The target was the HP domain of human actin-binding LIM protein 3.

Target sequence: MREYKIYPYELLLVTTRGRNRLPKDVDRTRLERHLSQEEFYQVFGMTISEFDRLALWKRNELKKQARLF

Starting nanobody, numbered sequentially along the chain: QWQLVESGGGLVQAGGSLRLSCTASGRIGGDASTGWYRQTAGNEREWVAYILASGELIYADSVKGRFTISRDNAKNTVYLQMNSLKPEDTAVYYCAAFRIRRITPRGLSFYRSWGQGTPVTVSS

All structures and binding outcomes here were computed, and none was measured experimentally.

The first candidate made two changes in the binder's CDR3 loop, I100V and F110P, and modeling suggested that it bound as poorly as the starting sequence. Valine shortened one hydrophobic side chain, while proline replaced an aromatic ring and constrained the backbone. Neither sequence could be placed reliably on the target, so there were no contacts to compare, and the original remained the parent sequence.

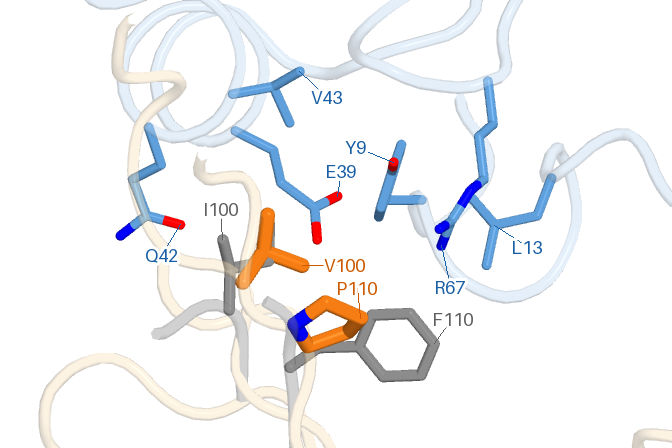
I100V and F110P, with old side chains in gray, new ones in orange and target residues, including Y9, L13 and V43, in blue. Only one of the repeated predictions is pictured each time, with dashes for its possible hydrogen bonds; some don't hold up in repeat predictions, and the text doesn't count them.

My read on L52R and Y59L in CDR2, with P105Q and R112K in CDR3: probably no real difference in predicted affinity. This set added a positive charge and removed a proline, but the binder's position remained uncertain and the changes were dropped.

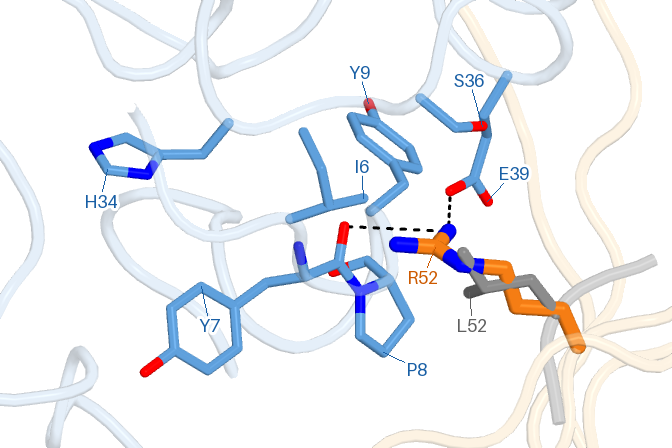
L52R with target residues including Y7, P8 and E39.

Predicted affinity after I58N, F110Y and R112Y was just as poor. A polar side chain in CDR2 and a pair of tyrosines in CDR3 produced no convincing complex, and the parent sequence stayed in place.

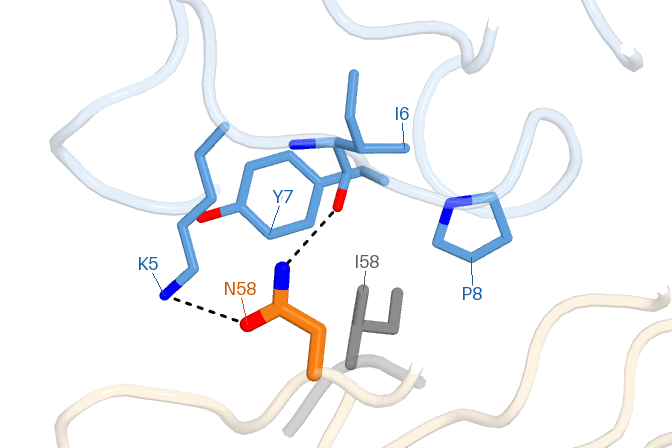
I58N beside target residues K5, I6, Y7 and P8.

The candidate pairing L52V with F110Y, modeled against the target, showed a gain in affinity. A defined binding mode emerged, with the binder's V52 against target P8 and its Y110 against target L13. Both were plausible nonpolar pairings: a compact valine on a proline ring, and an aromatic ring on a leucine. F110Y had not rescued the previous candidate, which hinted that shortening residue 52 mattered, although the tyrosine's companions differed there. Both changes were kept.

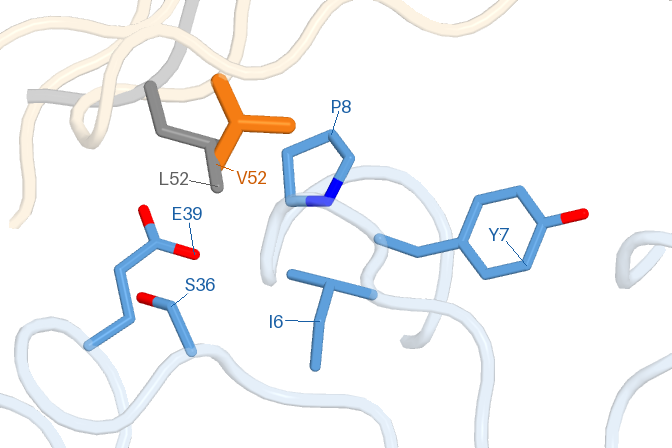
L52V with target residues I6, Y7, P8, S36 and E39.

In the computed complex, the S54G variant bound more favorably than the parent sequence. This CDR2 serine had only grazed target S36 and E38, and glycine grazed just E38. The gains came nearby: the binder's D31 backbone hydrogen-bonded to target Q42, its S33 hydrogen-bonded to target E39, and its V52 reached target Y7, although framework E44 left target R19. Glycine's small size and backbone freedom may have let the loops settle closer. S54G was carried forward.

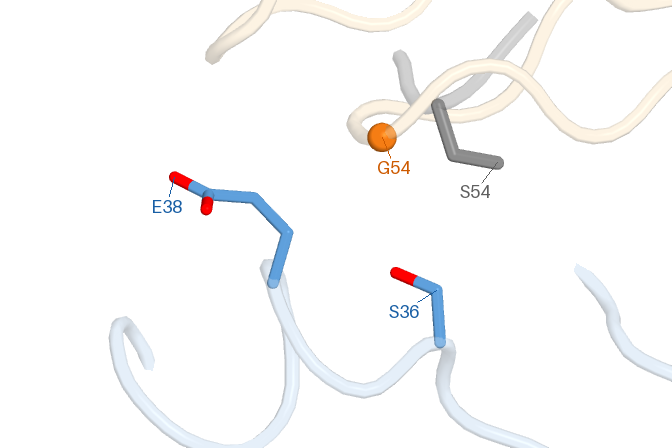
S54G next to target residues S36 and E38.

What F98L did, basically, was reduce predicted binding. In CDR3, the phenylalanine had rested against target Y9 and E10, whereas leucine reached only E10. The binder's E44 gained salt bridges to target R17 and R19, but these apparently could not make up for losing the aromatic contact with Y9. The parent sequence kept F98.

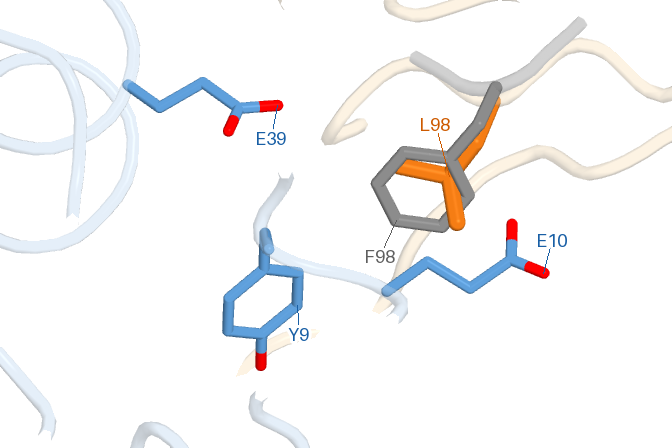
F98L with target residues Y9, E10 and E39.

The modeled complex suggested that A53V tightened binding slightly. Either residue at this CDR2 position made a backbone hydrogen bond to target S36 and lay against target E39, with valine offering a little more nonpolar surface. Elsewhere, binder residues Y50, P105 and L108 picked up contacts with target E10, Q65 and R67, respectively, while the bond from binder S33 to target E39 disappeared. That trade may explain the modest gain, and V53 was retained.

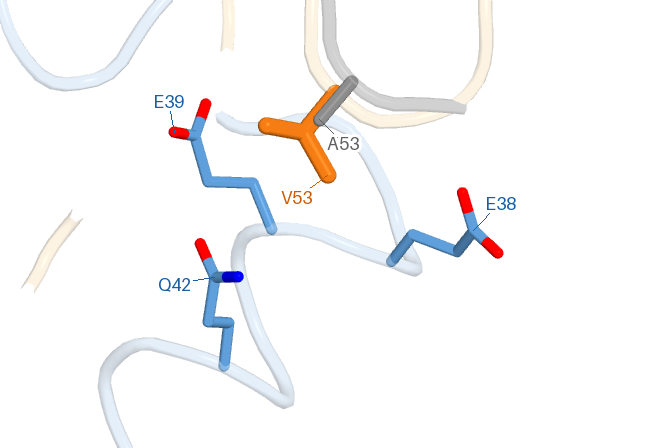
A53V alongside target residues E38, E39 and Q42.

My read on D31S, in CDR1: probably no real difference in computed affinity. Aspartate and serine both hydrogen-bonded to target Q42 through the backbone, which would explain why the side chain mattered so little. The parent sequence was left as it was.

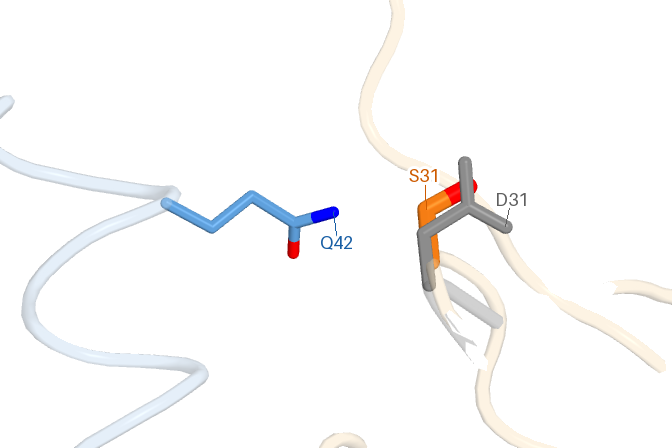
D31S and target residue Q42.

Predicted affinity after combining D31S with I58V, I100V and S109E improved. The binder's residue 31 kept its backbone bond to target Q42, and residue 109 had no lasting contact before or after. In CDR2, V58 held on to target Y7 but gave up P8. In CDR3, V100 held target Y9 but gave up Q42 and V43. The binder's Y50 also stopped packing against target E10. These losses did not explain the improvement, and no single change could be credited. All four entered the parent sequence.

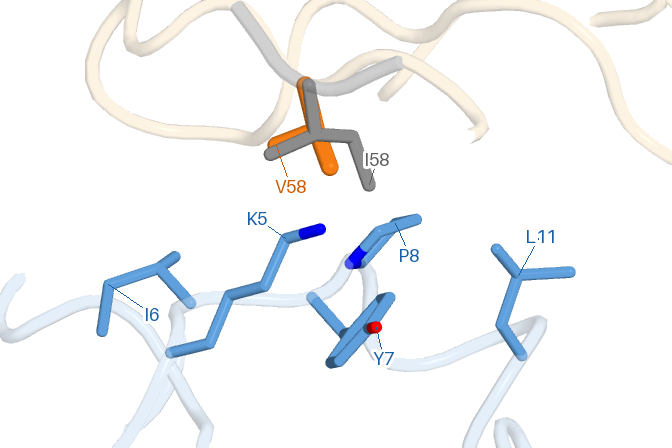
I58V with target residues including Y7, P8 and L11.

The candidate carrying G29D, T104S and R106T showed a computed gain in affinity. The changed residues themselves did little at the interface: position 29 in CDR1 made no stable contact, and a faint touch on target Q65 passed from position 104 to 106 in CDR3.

Around them, the binder's V100 gained packing against target E39 and V43, plus a backbone hydrogen bond to Q42. In exchange, binder Y50 lost a hydrogen bond to target E10, and binder F98 and I103 parted from target L13 and V43, respectively. The benefit may therefore have been indirect, through a reseating of CDR3. All three changes were kept.

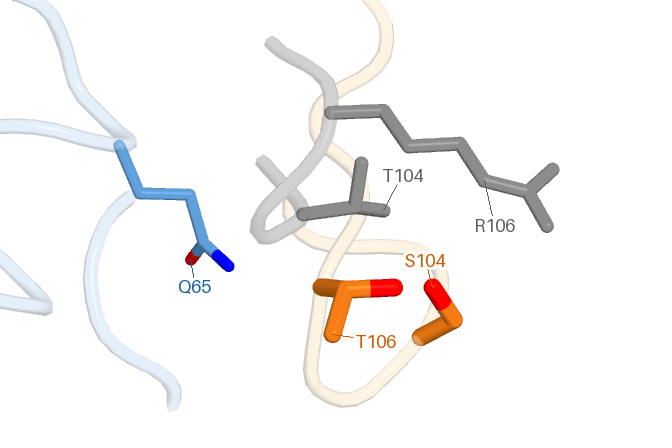
R106T and T104S near target Q65, with the old binder overlaid on the new pose.

In the model, the variant with G30S and I103V bound about as favorably as the parent sequence. Position 30 in CDR1 lost a glancing contact with target Q42, and position 103 in CDR3 had no persistent partner either way. Binder E44 met target R17 and binder E56 formed a salt bridge with target R2, without evident benefit. Neither change was adopted.

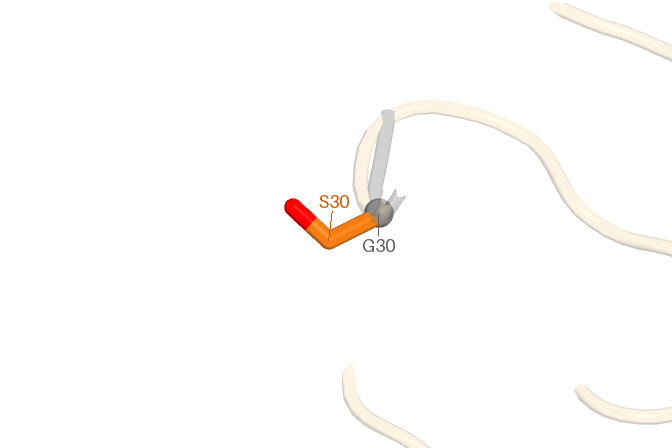
G30S, with no target residue close enough to be drawn.

What S33I, Y50I, V53Y and L108Q did together was sharply reduce predicted binding, leaving no reliable placement on the target. In the parent sequence, S33 had brushed target P8, Y50 had covered target P8 and L11, V53 had sat against target E38 and E39, and L108 had nestled against target V43 and A66. Extra bulk at binder positions 33 and 53 may have crowded the interface, and glutamine was probably a poor match for a hydrophobic patch. The causes could not be separated, and the set was discarded.

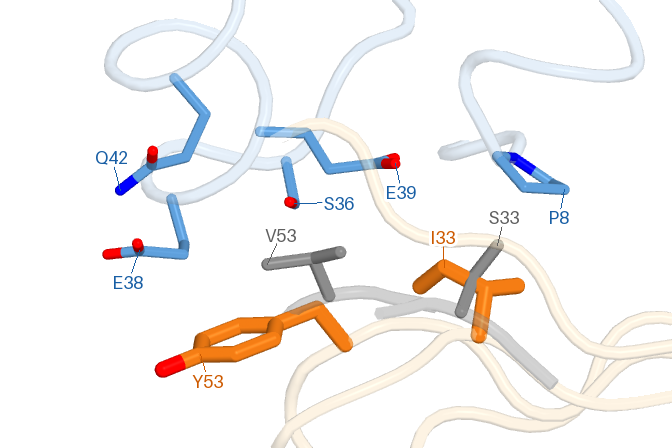
V53Y and S33I with target residues including P8, E38 and E39.

The modeled complex suggested that Y50I, V52G, R101T and Y110R loosened binding. The binder's I50 still reached target P8 and L11, and position 101 remained peripheral. But G52, with no side chain, lost target Y7 and only skimmed P8, while framework W47 also lost Y7 and binder V100 lost target E39.

The binder's R110 preserved packing against target Y9 and L13 and replaced tyrosine's hydrogen bond to E10 with a salt bridge, but it also brought positive charge near target R67. Thinner packing around target Y7 and this repulsion plausibly outweighed a few new contacts elsewhere. The parent sequence stood.

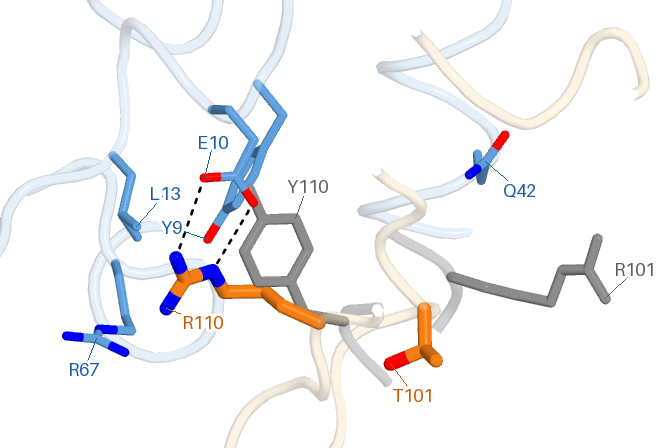
Y110R and R101T with target residues Y9, E10, L13, Q42 and R67.

My read on E56S, Y111S and R112G: probably a gain in predicted affinity. In CDR2, the shorter S56 made only slight contact with target I6, where glutamate had packed. In CDR3, position 111 had no regular partner in either form, and G112 gave up arginine's salt bridge to target E10. The contacts offered no explanation for the gain, though they showed that this bridge was dispensable here. All three changes were carried forward.

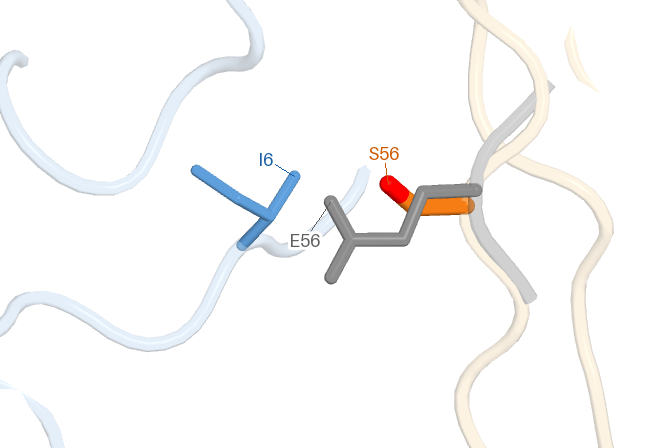
E56S beside target residue I6.

Predicted affinity after V52L and V53T was greatly reduced. The longer L52 contacted target I6 and P8 instead of Y7 and P8, and the binder's V58 lost Y7 too. T53, similar to valine in shape but polar, lost the backbone bond to target S36 and moved from target E38 and E39 to E38 and Q42. Framework R45 also ended up near the like-charged target R19. This looked like a displaced CDR2, and both valines stayed.

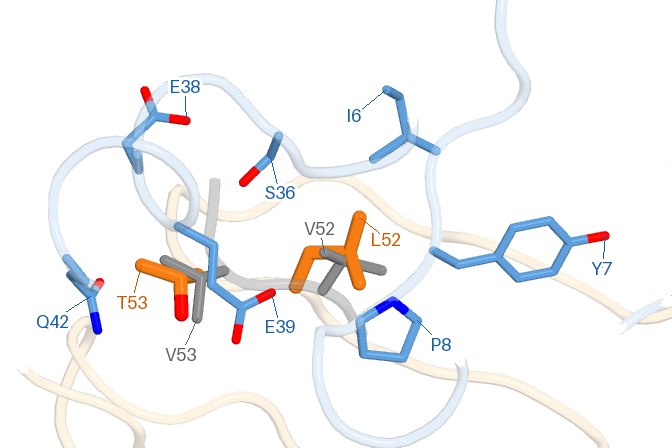
V52L and V53T with target residues including I6, Y7, S36 and E39.

The candidate with S31D, V52L and V53I, modeled against the target, showed a large loss in affinity. Binder L52 again traded target Y7 for I6, and I53 kept target E39 but lost E38 and the bond to S36. The backbone bonds from binder positions 31 and 100 to target Q42 also disappeared. Aspartate at 31 had been tolerated earlier, so the recurring leucine was the leading suspect, although it was never tested alone. These changes were rejected.

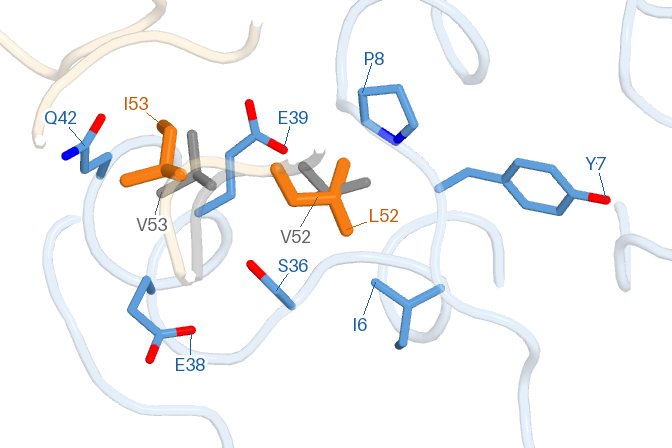
V52L and V53I with target residues including Y7, P8, S36 and Q42.

The best design overall was therefore the parent sequence established by E56S, Y111S and R112G. It had a confidently modeled interface and was predicted to bind far better than the starting nanobody.

Final sequence: QWQLVESGGGLVQAGGSLRLSCTASGRIDGSASTGWYRQTAGNEREWVAYIVVGGSLVYADSVKGRFTISRDNAKNTVYLQMNSLKPEDTAVYYCAAFRVRRISPTGLEYSGSWGQGTPVTVSS

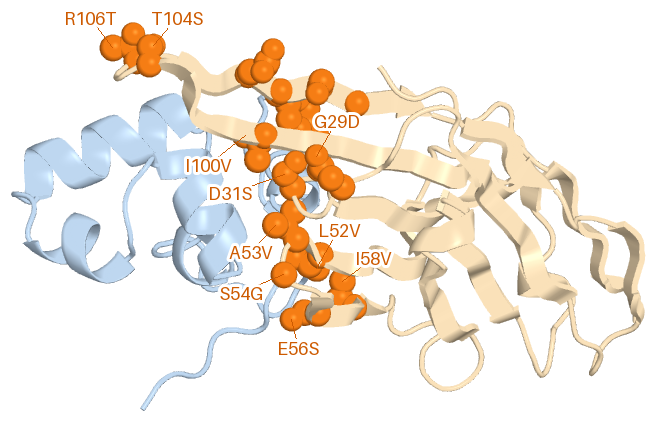
The whole final complex, with the target in pale blue, the binder in pale orange and side chains that differ from the start as orange spheres.

For this target, the predictions favored nonpolar coverage of its Y7, P8 and L11, supplied by the binder's aromatic W47 and Y50 and compact V52 and V58. Small residues suited the neighboring CDR2 positions: valine at 53, lying against target E38 and E39 with its backbone bonded to S36, and glycine at 54.

In CDR3, they favored aromatic rings at 98 and 110. F98 ended up against target E10, while Y110 packed against target Y9 and hydrogen-bonded to E10. Aliphatic V100 and L108 shared target V43 and reached Y9 and A66, respectively. The backbones of binder S31, V100 and R102 held target Q42, with R102 also engaging target V43 and F44. Framework E44 formed a salt bridge with target R21, though extra salt bridges were no guarantee of better predicted binding.

The clearest single change to avoid was replacing the binder's F98 with leucine. Evidence from combined changes also argued against leucine or glycine at 52, bulkier or more polar residues than valine at 53 and, more tentatively, a polar residue at 108 or a positive charge at 110.